A tryptophan, the only one in the target, sat on a strand at the site considered here, among acidic side chains and near a histidine-bearing loop. The target was a DUF3846 domain-containing protein from Dietzia, and the binder was a helical miniprotein of 73 residues.

Target sequence: MTGHHAVLVDVDGTVTAETFDAIDLDTLTSALDVRYVDCVQVRPLNRDRAVTLDAWVDDEGLFNSPPNPVASQLIAVLSERPCQQLYGRVLLAACDHATGESIGLSAENQEGLVAMGGLLARLLARV

Starting binder sequence: MTPREIRRELAREAARQLLAEIRASGEELIFGEIYELLIVRYFEVAAEMGHAFLGYREAIVQEFAKEVYRALQ

The predicted pose of the binder on its target:
Amino acid sequence: MTGHHAVLVDVDGTVTAETFDAIDLDTLTSALDVRYVDCVQVRPLNRDRAVTLDAWVDDEGLFNSPPNPVASQLIAVLSERPCQQLYGRVLLAACDHATGESIGLSAENQEGLVAMGGLLARLLARV
Amino acid sequence: MTPREIRRELAREAARQLLAEIRASGEELIFGEIYELLIVRYFEVAAEMGHAFLGYREAIVQEFAKEVYRALQ
């Protein structure tokens, strides 16, 4: 398996599978088109909780970007704790807590997140 | 100083204190444990320095937790 799988949720409701050579600061700032990033630890991805799903966001998104309803709802469904509204682009990836490395999602988790995000986007678009 | 600059200074000082304590104890910790301890220490430092209500940013704490982790390797 080559590359690191991620999911990009854009403010227009598009949910896209992405693959990067690395999930480092340069990749995150470029993918989100921001100066500073923050993350929200969403939930564990395995039983021993050593790997977590993380949502990367603009640190200043409240001031710089429109709300992201699809990302906000997606995180609200998945998170173990209350999550505030998200603004701007959101990149979903994983973190290995044994080492502190940001890592890719499994292909299965990437596919599942894209499917779930796409469903939420369709539901939120209904008037 | 901006709130971001203050948060970074708090995290840096918390990381410095935590690293010294872990070295003194000789305890082996994984990244996630260091990250959790750093959040606790961050709030202690924030209270001591008069910023008790500022809060933290996970990315900043994660950055300094990685530095503590790497320094212990």

All structures and binding effects described here were model predictions, and experiments might tell a different story. Each step was made on the running best and compared with it. At the outset that was the starting binder, which could not be placed on the target with any certainty.

## Step 1: position 31

Changing F to W at position 31, in the binder's second helix, was expected to make little difference. The variant did settle on the target, with W31 against the target's C95, H97, T99 and G100 and a hydrogen bond between its backbone and that of A98. Those contacts brought no clear advantage, and the starting binder stayed the running best.

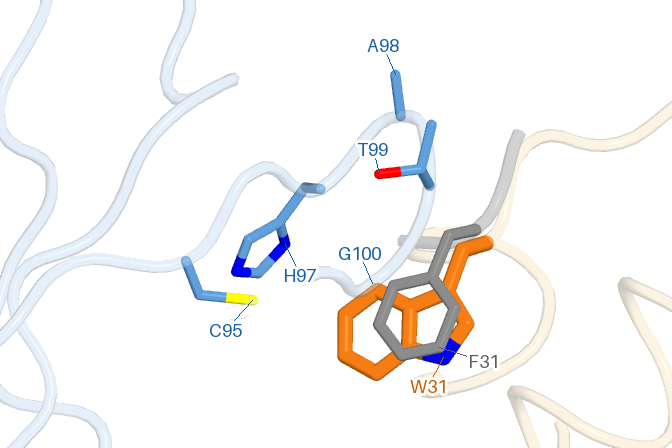
F to W at position 31, with the old side chain in gray, the new one in orange and the target's C95, H97, A98, T99 and G100 in blue. In every panel, a dashed line is a polar contact in that particular model; a bond that most other predictions lack is treated as absent in the text.

## Step 2: position 35

One turn along the same helix, Y to R at position 35 was expected neither to help nor to hurt. An aromatic ring gave way to a flexible, positive side chain, but the binder's placement remained uncertain and the change was set aside.

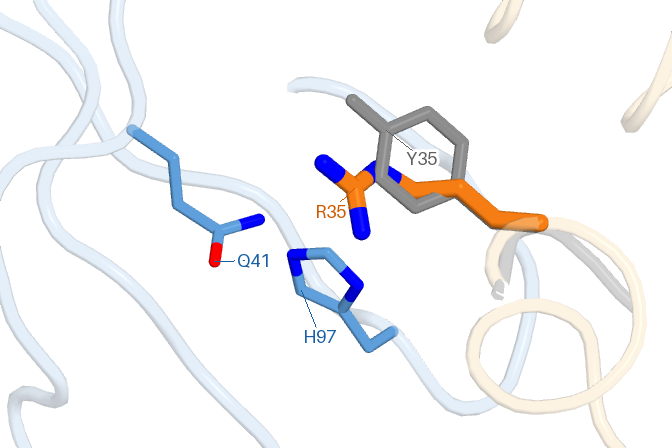
Y to R at position 35, with the target's Q41 and H97.

## Step 3: position 66

In the third helix, K to E at position 66 was expected to hurt. This reversed a charge, though with neither version reliably docked, no particular contact could be blamed.

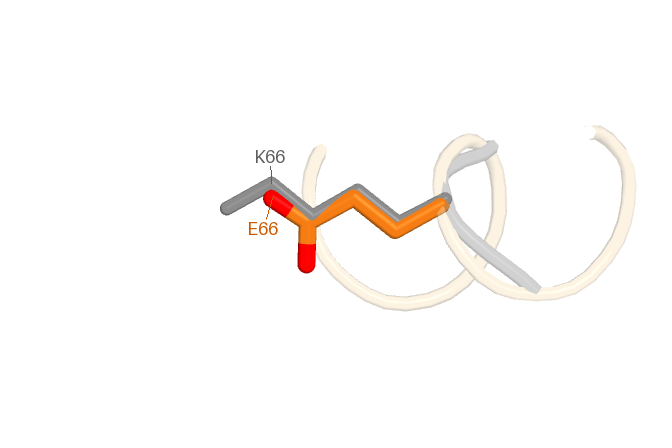
K to E at position 66, with the old binder laid onto the new pose and no target residue close enough to draw.

## Step 4: position 59

The change of A to S at position 59, also in the third helix, was expected to hurt. Serine adds a hydroxyl and favors helices less than alanine, but there was no dependable interface to show whether either mattered.

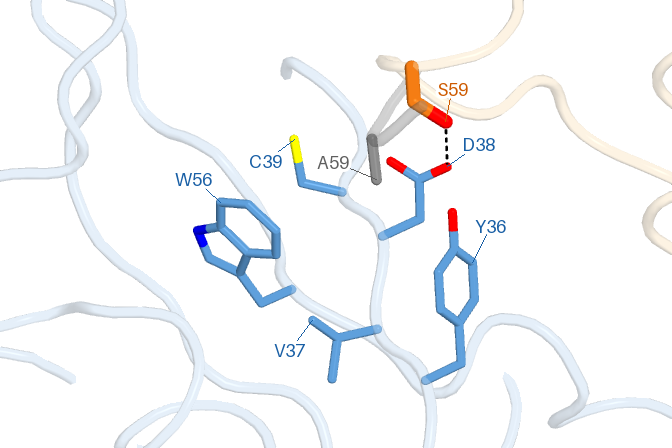
A to S at position 59, with the target's Y36, V37, D38, C39 and W56.

## Step 5: positions 40 and 58

Together, V to A at position 40 and E to Q at position 58 were expected to hurt. One trimmed a side chain in the second helix and the other removed a charge from the third. Docking stayed uncertain, and their effects could not be separated.

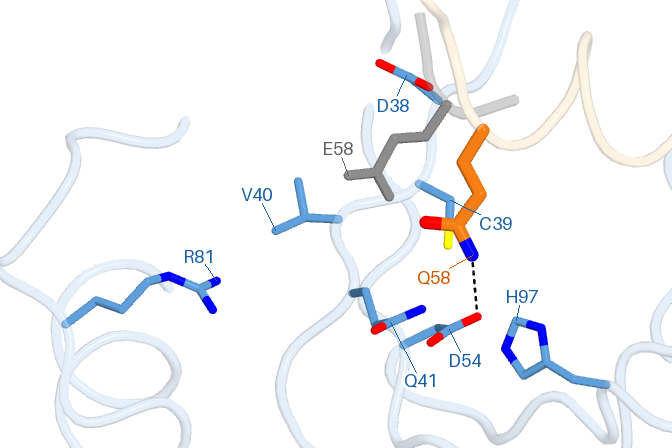
E to Q at position 58, with the target's D38, C39, V40, Q41, D54, R81 and H97.

## Step 6: position 31

With F to M at position 31, the change was expected to hurt. Methionine is hydrophobic but lacks a flat ring, and unlike tryptophan it gave the binder no settled position. The starting sequence remained the running best.

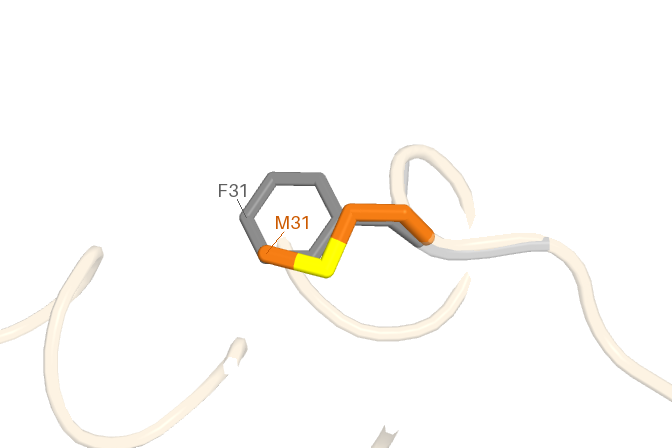
F to M at position 31, with the old binder laid onto the new pose and no target residue near enough to show.

## Step 7: positions 31 and 35

Combining F to W at position 31 with Y to R at position 35 was expected to help greatly. The previously unplaced binder now rested W31 against the target's C95, H97, T99 and G100, with the backbone hydrogen bond to A98, while R35 just grazed the target's Q41.

Neither change had offered a gain alone, so the benefit belonged to the pair. Perhaps the broad indole located the binder on the loop while arginine suited this acidic surface better than tyrosine, though so faint a contact hardly explained the size of the effect. This became the running best.

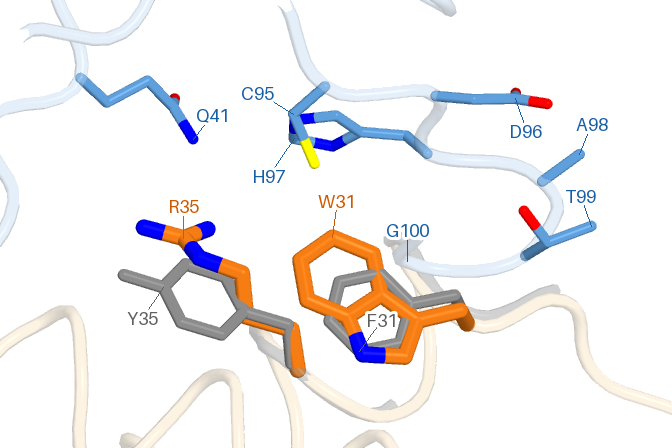
F to W at position 31 and Y to R at position 35, with the target's Q41 and C95 through G100.

## Step 8: position 9

In the first helix, E to A at position 9 was expected to leave binding much as it was. Neither side chain kept up any contact with the target, and the glutamate was retained.

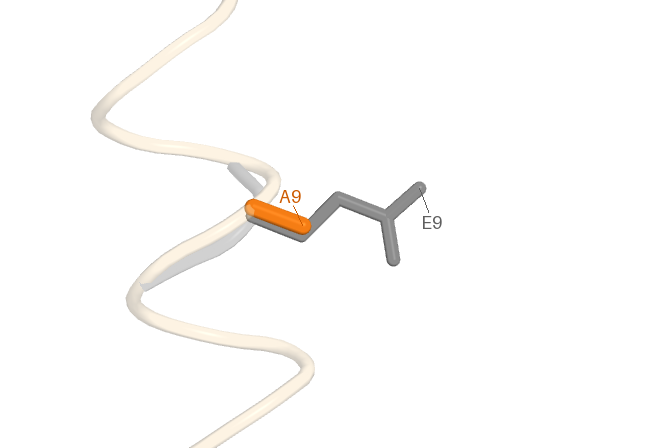
E to A at position 9, with no target residue within drawing distance.

## Step 9: position 66

On the new running best, K to E at position 66 was expected to hurt badly. The binder's K66 had lain against the target's G100, hydrogen bonded to its backbone and formed a salt bridge with E101. With glutamate, the docking became unreliable, plausibly because an attraction to E101 had turned into repulsion.

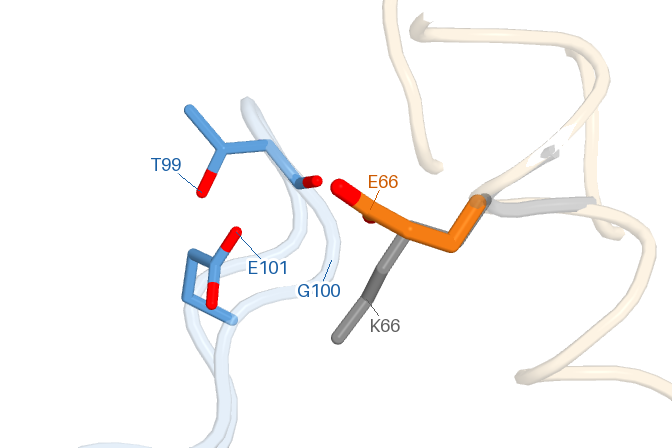
K to E at position 66, with the variant laid onto the earlier design's pose beside the target's T99, G100 and E101.

## Step 10: position 59

Putting in the change A to R at position 59 was expected to hurt. The alanine had sat against the target's D38 and hydrogen bonded to it through the binder's backbone. Arginine kept both interactions and also reached the target's V37 and W56, so lost contacts were not the explanation. Since serine had also fared poorly, this close approach may simply have suited a small, nonpolar residue.

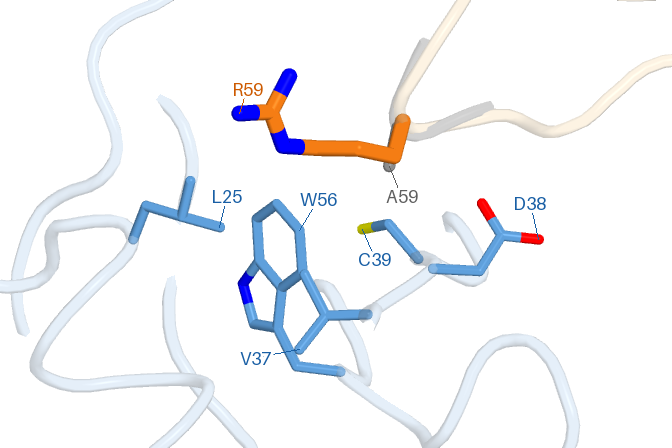
A to R at position 59, with the target's L25, V37, D38, C39 and W56.

## Step 11: position 66

The change K to T at position 66 was expected to hurt. Threonine held none of lysine's contacts with the target's G100 and E101, and the binder's R70 also lost its salt bridge to E101. A short, neutral residue cost less than glutamate had, suggesting that reach and positive charge were useful here and negative charge was an added liability.

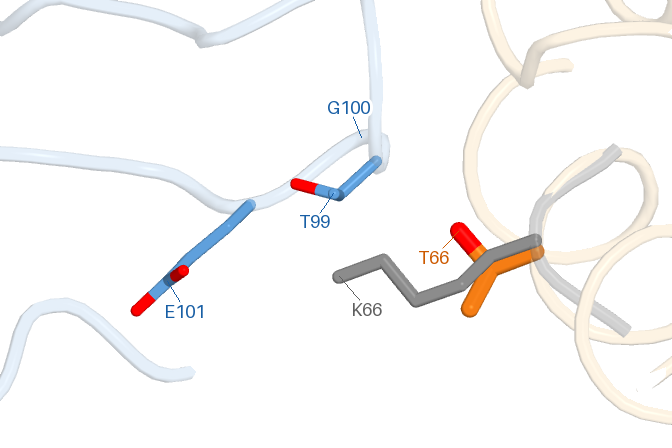
K to T at position 66, with the target's T99, G100 and E101.

## Step 12: position 31

Going from W to Q at position 31 was expected to hurt severely. Without the indole against the target's C95, H97, T99 and G100, the binder no longer had a well-defined placement. Glutamine has a backbone equally capable of bonding to A98, so the broad ring was probably what held that backbone in position.

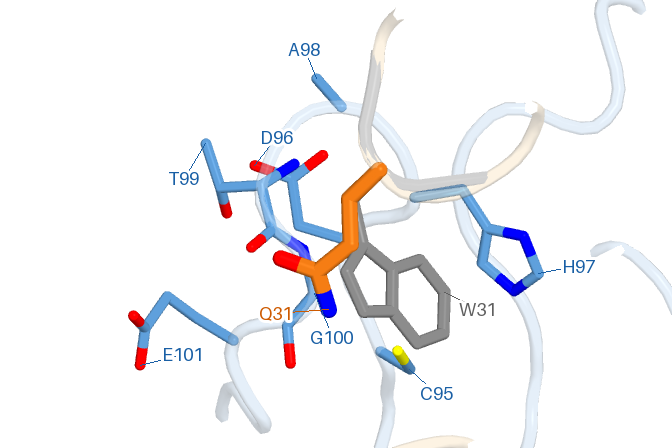
W to Q at position 31, with the variant laid onto the earlier design's pose beside the target's C95 through E101.

## Step 13: position 4

Near the start of the first helix, R to I at position 4 was expected to hurt a great deal. The binder's R4 had leaned on the target's Y36 and formed a salt bridge with its D59. Isoleucine cannot pair with a carboxylate, and the whole docking became uncertain, suggesting that this arginine secured one edge of the interface.

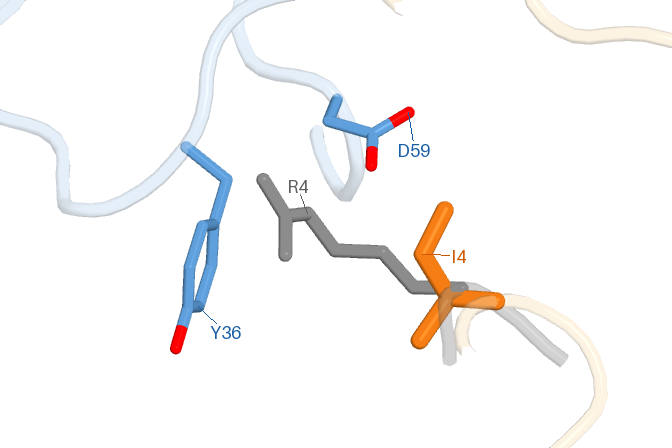
R to I at position 4, with the target's Y36 and D59.

## Step 14: position 62

In the third helix, Q to R at position 62 was expected to help substantially. Glutamine had only brushed the target's C39, D54 and W56. Arginine formed a salt bridge with D54, hydrogen bonded to Q41 and lay against C95. Its length and charge apparently suited these strands well enough to outweigh the loss of the salt bridge between the binder's R70 and the target's E101. The variant took over as the running best.

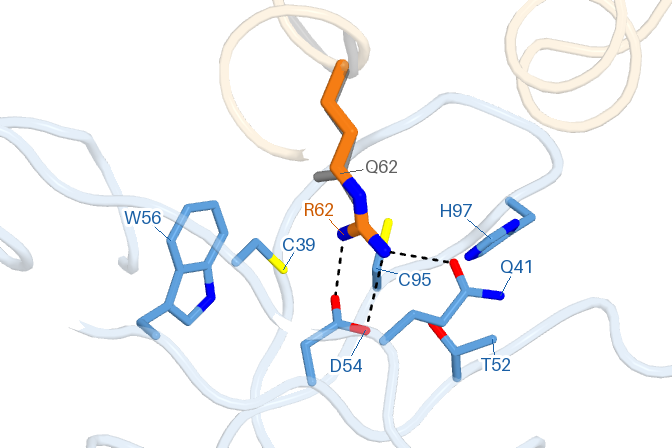
Q to R at position 62, with the target's C39, Q41, T52, D54, W56, C95 and H97.

## Step 15: positions 4 and 35

Made together, R to I at position 4 and R to N at position 35 were expected to hurt considerably. I4 still touched the target's Y36 but lacked the salt bridge to D59. R35 had by now been hydrogen bonding to the target's Q41, which the shorter asparagine did not do.

Elsewhere, the binder's R57 lost a salt bridge with the target's D38 and came against D59, and the binder's E58 lost contact with C39. Isoleucine had been costly in an earlier design, so asparagine's share was unclear.

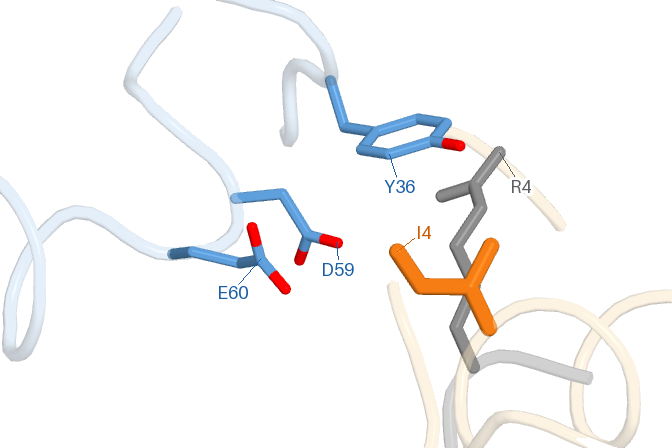
R to I at position 4, with the target's Y36, D59 and E60.

## Step 16: positions 4 and 31

The pairing of R to V at position 4 with W to S at position 31 was expected to hurt heavily. It removed both the charge that met the target's D59 and the ring that covered the loop around H97, and the binder could no longer be reliably placed. This fit earlier results at both positions without showing which loss mattered more.

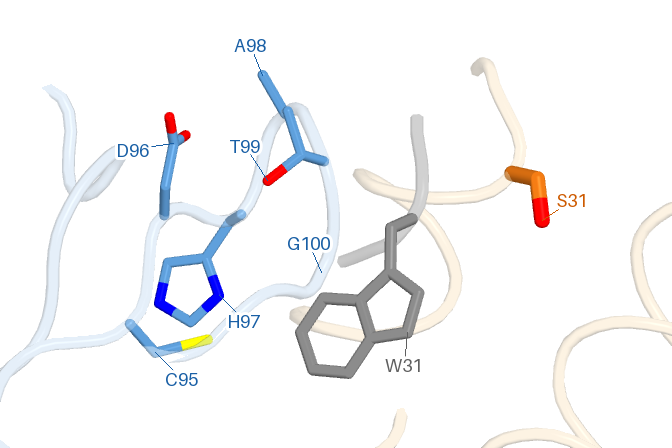
W to S at position 31, with the target's C95 through G100.

## Step 17: position 4

By itself, R to V at position 4 was expected to hurt. Valine gave up the contact with the target's Y36 and only skimmed D59, where arginine had made a salt bridge. The binder stayed docked, which suggested that losing W31 had added to the damage in the previous step. Neither branched hydrophobic residue had been an adequate substitute for R4.

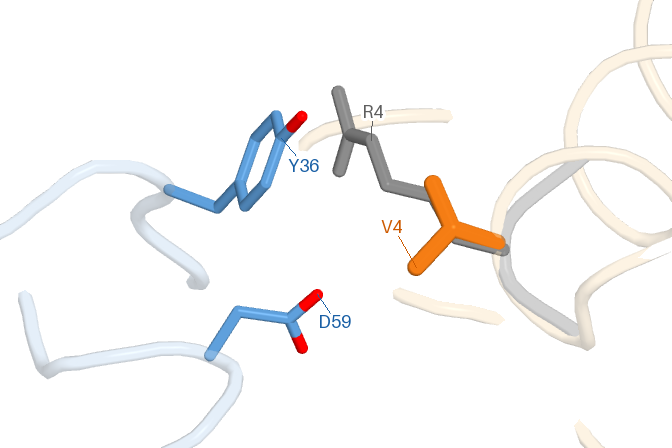
R to V at position 4, with the target's Y36 and D59.

## Step 18: position 40

Within the second helix, V to P at position 40 was expected to help. Neither residue made lasting contact with the target, but the binder's K66 regained its hydrogen bond to the backbone of the target's G100. Proline tends to bend a helix and might have adjusted how the binder sat, although the contacts did not establish a mechanism. The change was carried into the running best.

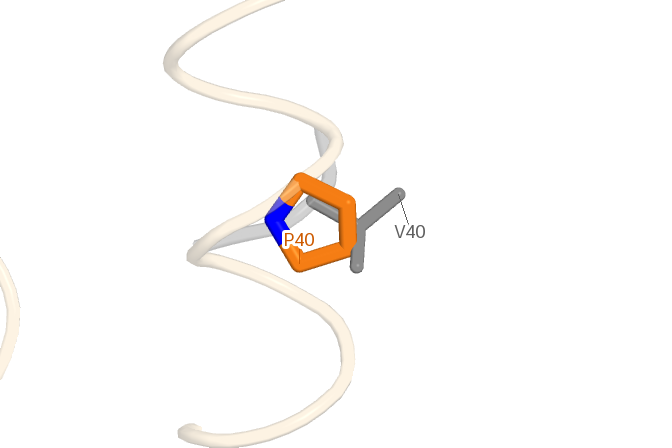
V to P at position 40, with no target residue close enough to appear.

## Step 19: positions 30 and 32

On either side of W31, I to Q at position 30 and G to F at position 32 were together expected to hurt. Q30, in a binder loop, touched the target's A98 as isoleucine had. F32 kept glycine's backbone hydrogen bond with H97 and added contact with that residue, while the binder's R62 gained contact with C39.

The contacts therefore did not account for the decline. Lost hydrophobicity at position 30 or crowding at position 32 could have contributed, but neither change was tried alone, and both were dropped.

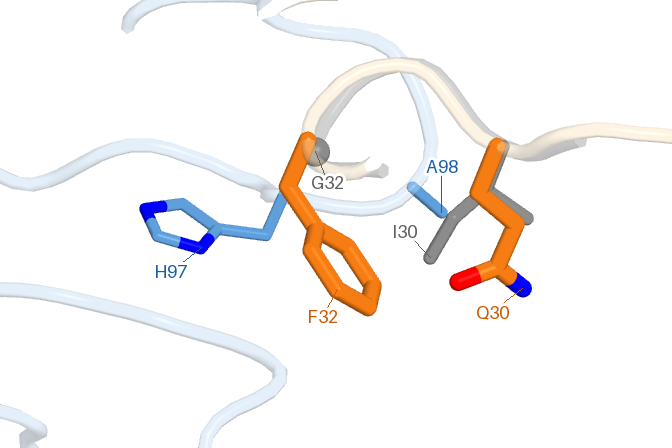
I to Q at position 30 and G to F at position 32, with the target's H97 and A98.

## The final design

The best design overall came from step 18 and carried F to W at position 31, Y to R at position 35, V to P at position 40 and Q to R at position 62. It had a confidently modelled interface and was expected to bind far better than the starting binder.

Final binder sequence: MTPREIRRELAREAARQLLAEIRASGEELIWGEIRELLIPRYFEVAAEMGHAFLGYREAIVREFAKEVYRALQ

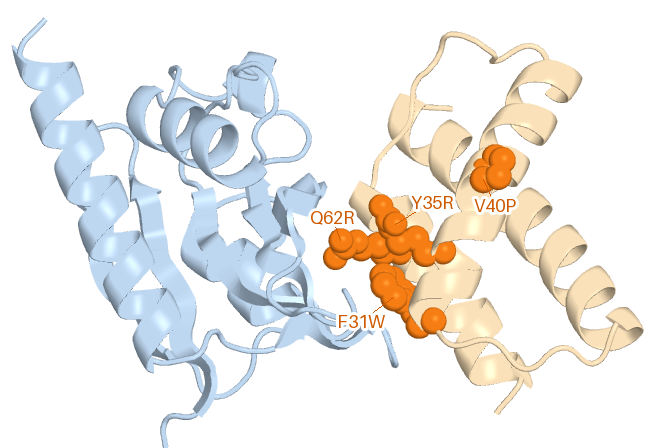
The whole final complex, with the target in pale blue, the binder in pale orange and the side chains that differ from the start as orange spheres.

## What the target wanted

The predictions favored a large aromatic residue against the target's stretch from C95 to G100, specifically tryptophan at binder position 31, in combination with arginine at position 35 reaching Q41. Beside them, the binder's I30 touched A98, G32 bonded to the backbone of H97, and Y69 lay against T99.

Around that patch, the predictions favored long, positive side chains matched to particular target acids: R4 with D59, R62 with D54 and K66 with E101. The binder's R57 also paired with D59 in the final model, though it was never varied. The backbones of the binder's E58 and A59 hydrogen bonded to the target's D38, and alanine was preferred to serine or arginine at position 59. Proline at position 40 was favored without touching the target.

The predictions argued against smaller residues at position 31, branched hydrophobic ones at position 4, threonine or especially glutamate at position 66, and glutamine with phenylalanine at positions 30 and 32. Extra contacts alone were a poor guide, and added positive charge was most clearly favored where it found an acidic partner.